# Antibody Fv design against a molybdopterin synthase subunit

The target is the molybdopterin synthase sulfur carrier subunit from Alphaproteobacteria.

Target sequence: MTKLLFFGRTRDAAGCGEMDCEIPAAIESVADLRAWIASRDPALGAVLAARDIRVAADQCICVNEGASIRGASEIAFMPPLSGG

Starting Fv, with heavy (HC) and light (LC) chains each numbered sequentially: VH: EVQLLESGGGLVQPGGSLRLSCAASGFKVIEDLMSWVRQAPGKGLEWVSSIIGRDDSTYYADSVKGRFTISRDNSKNTLYLQMNSLRAEDTAVYYCARRKAGGSSSNESGIVWGQGTTVTVSS VL: QAVLTQPASLSASPGASASLTCTLRSGESIRGYWVYWYQQKPGSPPQYLLRYVSDSAKQQGSGVPSRFSGSKDASANAGILLISGLQSEDEADYYCMIYLDSKEVFGGGTKLTVL

All structures and binding effects here are computational predictions, with no experimental measurements behind them.

## Round 1

LC S54->R is predicted to destabilize the complex, so the starting Fv remains the working design. The serine, in CDR-L2, only grazes target D20. Arginine might seem a natural partner for that acid, but the variant cannot be placed reliably on the target. The faint original contact does not explain the loss.

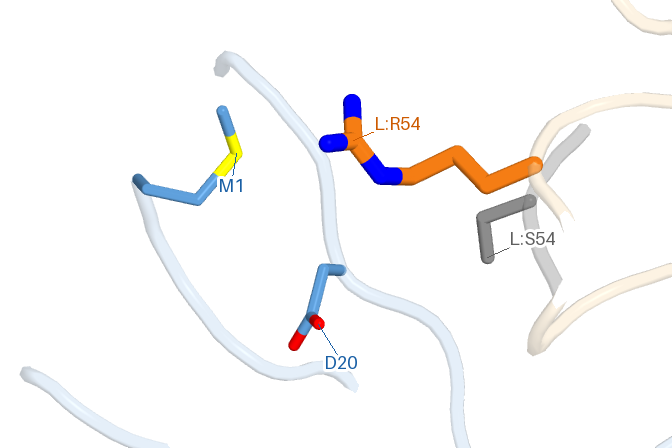
LC S54->R near target M1 and D20, with the old side chain in gray, the new one in orange and target residues in blue. Only one of the repeated predictions is pictured each time, with dashes for its possible hydrogen bonds; the description keeps to bonds found in a majority of the models.

## Round 2

With HC G102->Y, predicted affinity decreases, and the substitution is dropped. This CDR-H3 glycine has no persistent contact with the target, and the tyrosine variant's binding mode is uncertain. The loop may need the small size or backbone freedom of glycine here.

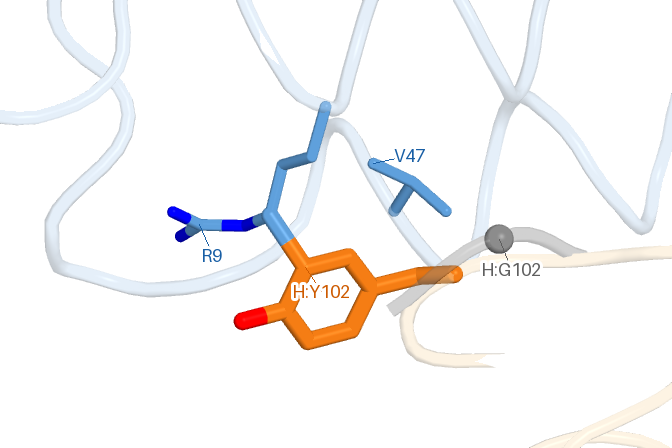
HC G102->Y, shown with target R9 and V47.

## Round 3

LC S29->M + LC Y99->R is predicted to destabilize the complex severely and is not kept. LC S29 in CDR-L1 makes no lasting contact, whereas LC Y99 in CDR-L3 rests against target R40 and P42. The variant has no dependable placement. Replacing a ring with a positive charge beside target R40 is a plausible cause, though neither substitution is tested alone.

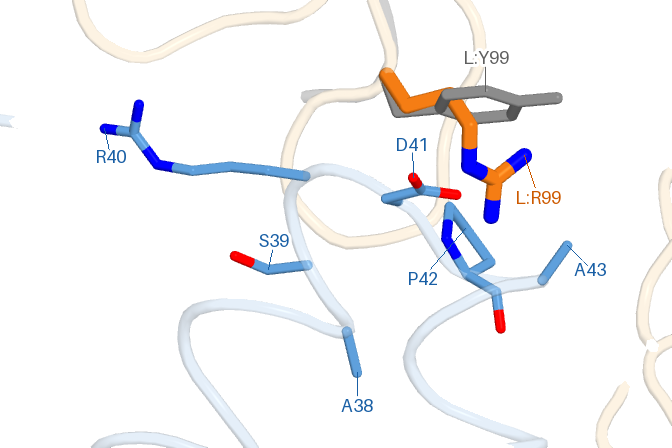
LC Y99->R laid onto the earlier design's pose, beside target A38 through A43.

## Round 4

HC S106->E leaves predicted affinity about the same, and the working design keeps serine. Neither residue at this CDR-H3 position engages the target consistently, so the added negative charge appears to have no partner there.

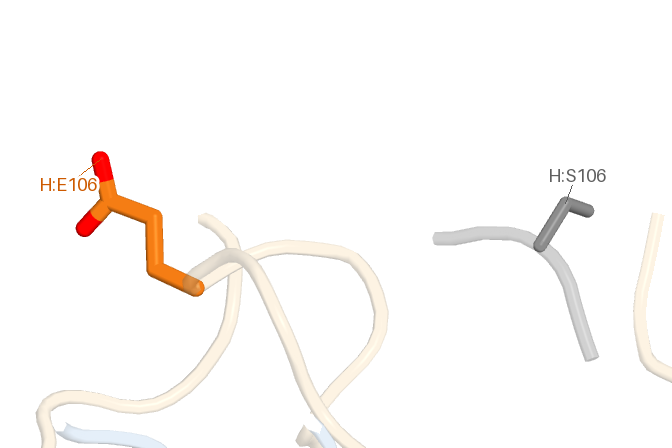
HC S106->E, with the old binder laid onto the new pose and no target residue near enough to draw.

## Round 5

LC G32->N is predicted to stabilize the complex and enters the working design. The CDR-L1 glycine offers only a backbone hydrogen bond to target R40. Asparagine retains it, adds a hydrogen bond to the backbone of target E22, and fits against target C21, E22 and W36. Neighboring LC R31 also gains contact with target M1. A compact amide seems well suited to filling this space while pairing with exposed backbone.

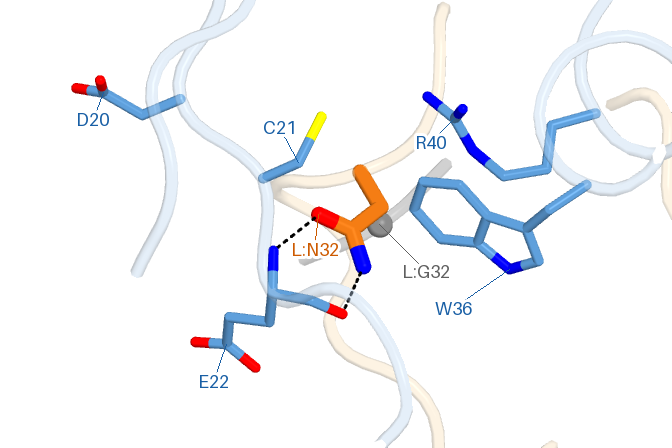
LC G32->N among target D20, C21, E22, W36 and R40.

## Round 6

Predicted affinity decreases sharply with LC N32->I, so asparagine stays. Isoleucine is similar in size, but its side chain cannot reproduce the hydrogen bond to the backbone of target E22, and its branching may fit poorly beside target W36. These remain inferences, since the variant yields no trustworthy bound structure.

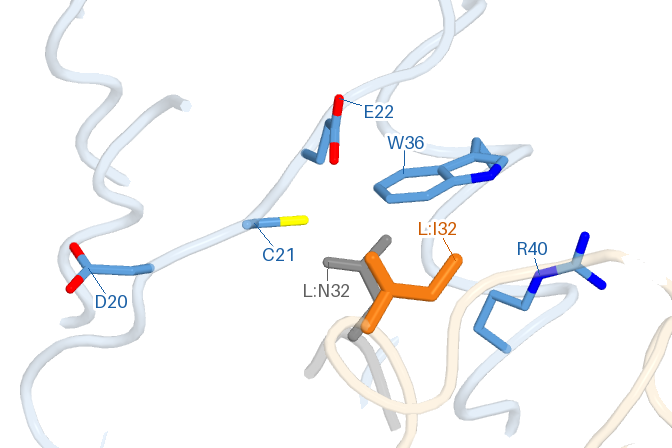
LC N32->I, shown with target C21, E22, W36 and R40.

## Round 7

LC R31->H has no appreciable effect on predicted affinity and is not adopted. In CDR-L1, arginine contacts target M1 and forms a salt bridge with target E22. Histidine gives up the salt bridge but lies against target M1, D20, C21 and E22, hydrogen bonding to the D20 backbone. The gain and the loss appear to cancel.

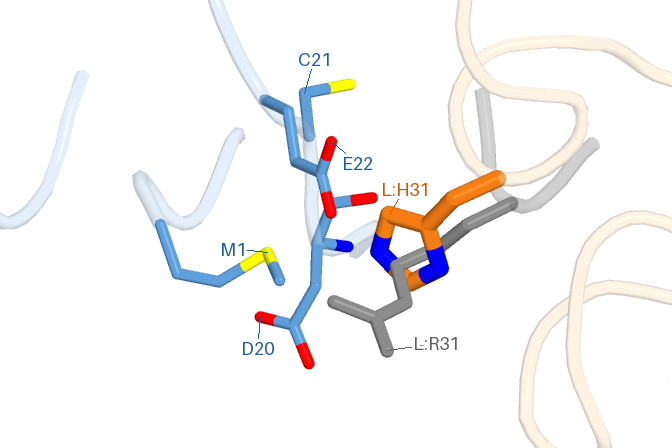
LC R31->H beside target M1, D20, C21 and E22.

## Round 8

HC K100->I + LC Y99->L brings a large decrease in predicted affinity, and both substitutions are discarded. HC K100 in CDR-H3 only brushes target A43, while LC Y99 covers target R40 and P42. The variant's position on the target is unresolved. Leucine may be a poor replacement for a flat aromatic face, but the HC substitution could also contribute.

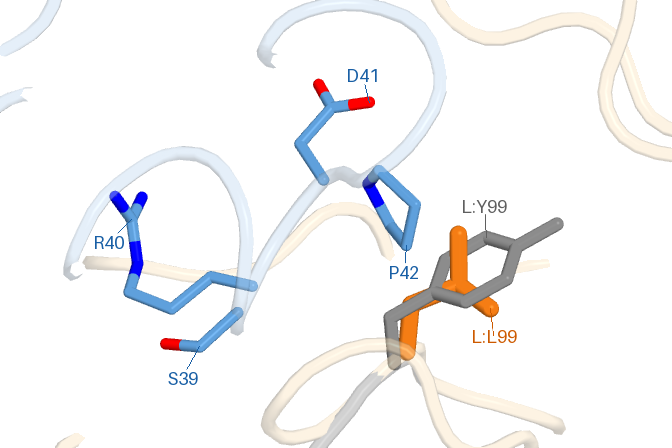
LC Y99->L laid onto the earlier design's pose, with target S39, R40, D41 and P42.

## Round 9

For HC S104->D + LC D101->S, predicted affinity is essentially unchanged, and the working design stands. HC position 104 in CDR-H3 skims target D12 with either residue. LC position 101 in CDR-L3 keeps its hydrogen bond to target S39, which joins backbone to backbone and so needs no particular side chain. Elsewhere, HC R99 gains contact with target A43, LC W34 with target C16, and LC R51 hydrogen bonds to the backbone of target A13, without net benefit.

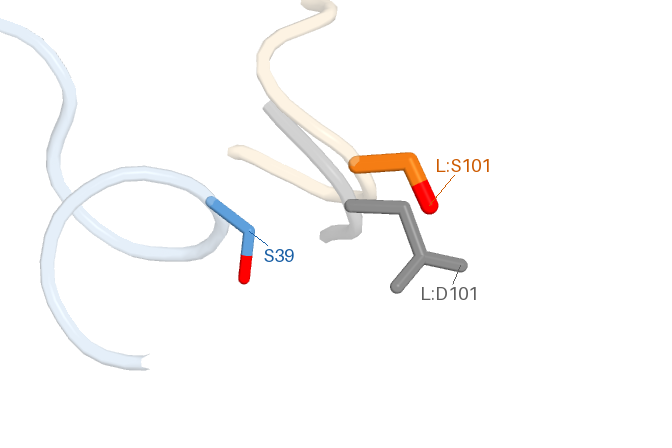
LC D101->S next to target S39.

## Round 10

HC I52->D is predicted to destabilize the complex and is set aside. The CDR-H2 isoleucine sits against target P42 and A46, which aspartate hardly reaches. These nonpolar side chains probably offer a carboxylate little in return for the water it would have to shed.

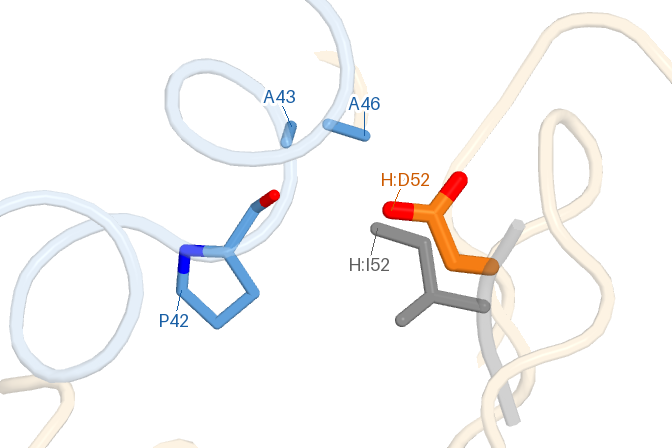
HC I52->D facing target P42, A43 and A46.

## Round 11

With HC G53->N + LC Y99->F, predicted affinity increases, and both substitutions are carried forward. In CDR-H2, where glycine has no stable contact, asparagine meets target A43 and hydrogen bonds to its backbone. Phenylalanine preserves the ring contact with target R40 and P42, suggesting that the tyrosine hydroxyl is dispensable.

CDR-H3 also gains backbone-to-backbone hydrogen bonds, from HC G102 to target A13 and from HC G103 to target D12, while HC I52 loses contact with target P42. Neither substitution is isolated, so the improvement belongs to the pair.

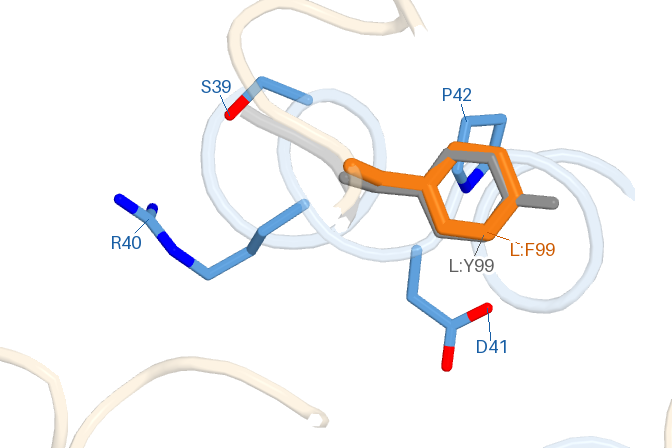
LC Y99->F beside target S39, R40, D41 and P42.

## Round 12

HC G102->M decreases predicted affinity, so glycine is retained. The backbone hydrogen bond to target A13 gives way to glancing contacts along target D12 through G15. HC N53 also loses its hydrogen bond to target A43, and LC V53 its contact with target M19. Together with the tyrosine in round 2, this suggests that a bulky side chain here keeps CDR-H3 from settling against the target.

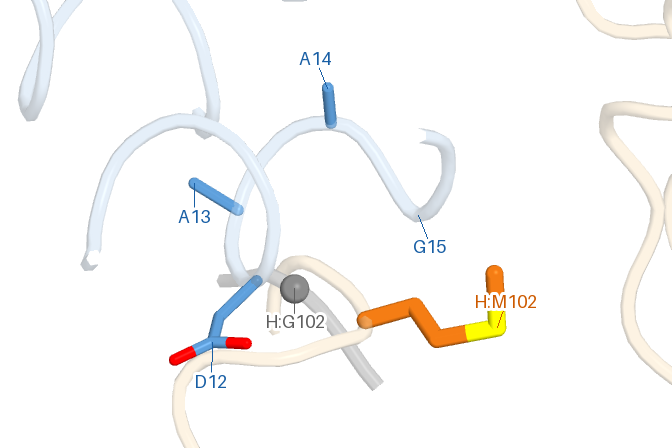
HC G102->M alongside target D12, A13, A14 and G15.

## Round 13

The reversion LC N32->G is predicted to destabilize the complex, and the working design keeps asparagine. Glycine makes a backbone hydrogen bond to target R40 but lacks asparagine's contacts with target E22 and W36, including the hydrogen bond to the E22 backbone. LC R31 also loses target M1. A new contact from LC W34 to target D41 and a hydrogen bond from LC S102 to the backbone of target A38 evidently do not compensate, which agrees with round 5.

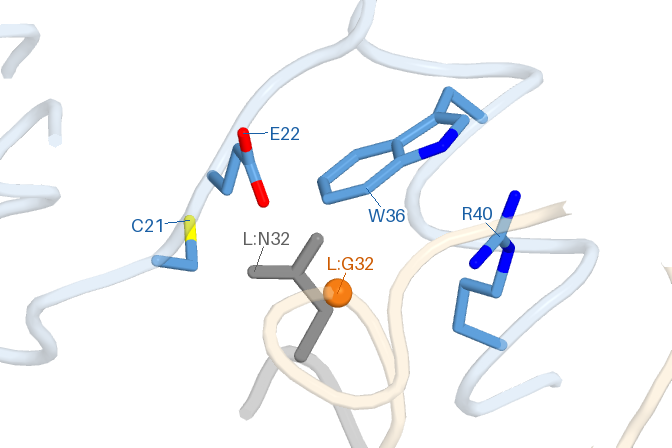
LC N32->G, shown with target C21, E22, W36 and R40.

## Round 14

LC S56->V + LC F99->D is predicted to destabilize the complex greatly and goes no further. LC S56 in CDR-L2 has only marginal contact with target C16 and E18, while LC F99 lies against target R40 and P42. No reliable bound arrangement emerges for the variant. As in rounds 3 and 8, a large loss accompanies removal of the ring at LC position 99, although a second substitution is present each time.

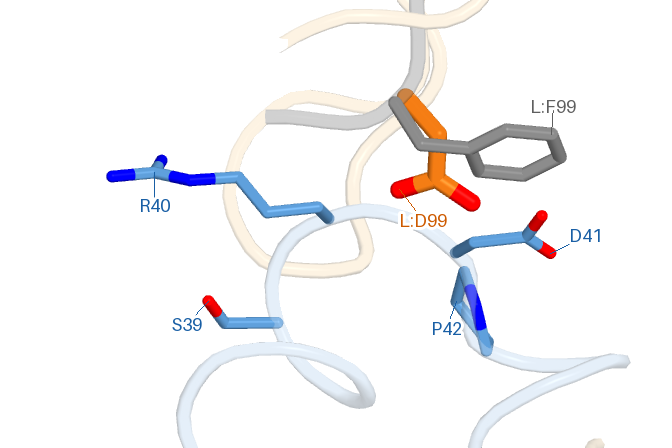
LC F99->D near target S39, R40, D41 and P42.

## Round 15

Predicted affinity decreases with LC F99->W, so phenylalanine stays. Tryptophan still contacts target R40 and P42, and HC I52 regains target P42. However, the backbone hydrogen bonds from HC G102 and G103 to target A13 and D12 disappear. The larger ring may shift the Fv enough to draw CDR-H3 away from that helix.

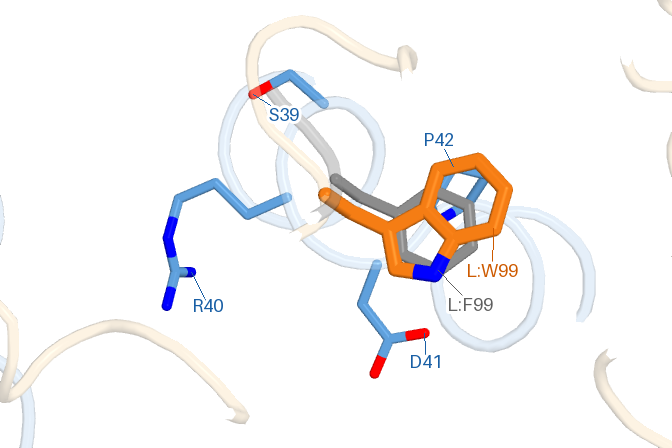
LC F99->W beside target S39, R40, D41 and P42.

## Round 16

LC V53->Y is predicted to stabilize the complex and joins the working design. The CDR-L2 valine touches target M19. Tyrosine keeps that contact and adds a hydrogen bond to the backbone of target D20. Its ring probably suits the methionine while giving the hydroxyl enough reach to meet the strand's backbone.

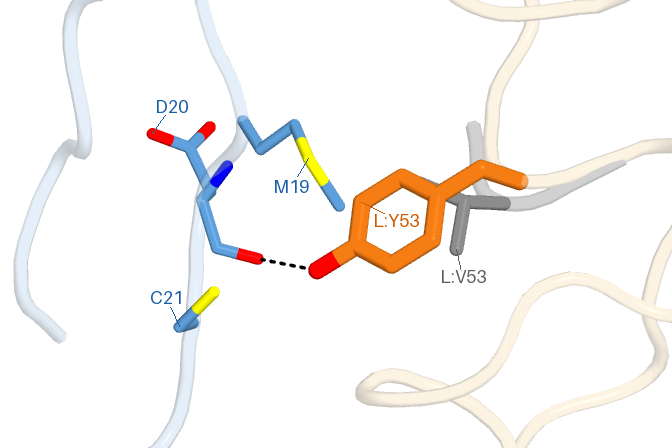
LC V53->Y next to target M19, D20 and C21.

## The final design

The best design is the one from round 16, carrying HC G53->N + LC G32->N + LC V53->Y + LC Y99->F. Its predicted affinity is far higher than that of the starting Fv, and its interface is modelled with confidence.

Final sequence: VH: EVQLLESGGGLVQPGGSLRLSCAASGFKVIEDLMSWVRQAPGKGLEWVSSIINRDDSTYYADSVKGRFTISRDNSKNTLYLQMNSLRAEDTAVYYCARRKAGGSSSNESGIVWGQGTTVTVSS VL: QAVLTQPASLSASPGASASLTCTLRSGESIRNYWVYWYQQKPGSPPQYLLRYYSDSAKQQGSGVPSRFSGSKDASANAGILLISGLQSEDEADYYCMIFLDSKEVFGGGTKLTVL

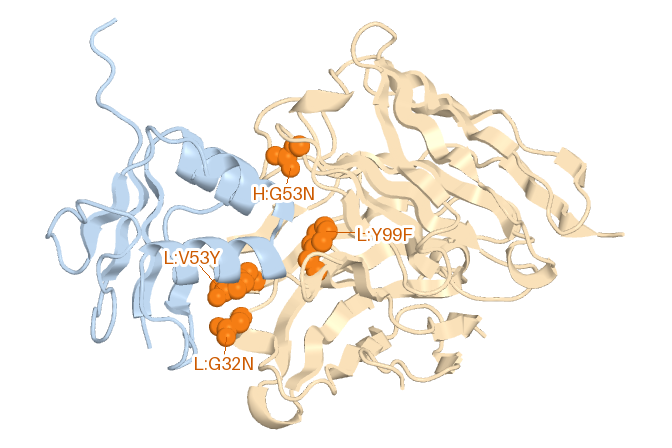
The whole final complex, with the target in pale blue, the binder in pale orange and the side chains that differ from the start as orange spheres.

## What this target wants from a binder

The predictions favor side chains that fit closely against the target while hydrogen bonding to its backbone. LC N32 does this at target E22, beside W36, and LC Y53 does it at target D20, beside M19. Each is supported by a single substitution. HC N53 follows the same pattern at target A43, though its benefit is seen only together with LC F99.

Over target R40 and P42, the favored residue at LC position 99 has a single aromatic ring, as in phenylalanine or tyrosine. LC Y33 also leans on target R40, and the backbones of LC D101 and S102 hold target S39. In CDR-H3, glycines at HC positions 102 and 103 pair their backbones with target A13 and D12. LC position 31 accepts either arginine or histidine beside target M1 and E22.

The predictions argue against bulk at HC position 102, aspartate at HC position 52, isoleucine or glycine at LC position 32, and arginine at LC position 54. At LC position 99, tryptophan appears too large, and every nonaromatic replacement tried belongs to a pair that fares far worse. No variant that introduces a charged residue increases predicted affinity; the gains come with neutral amides and aromatic rings.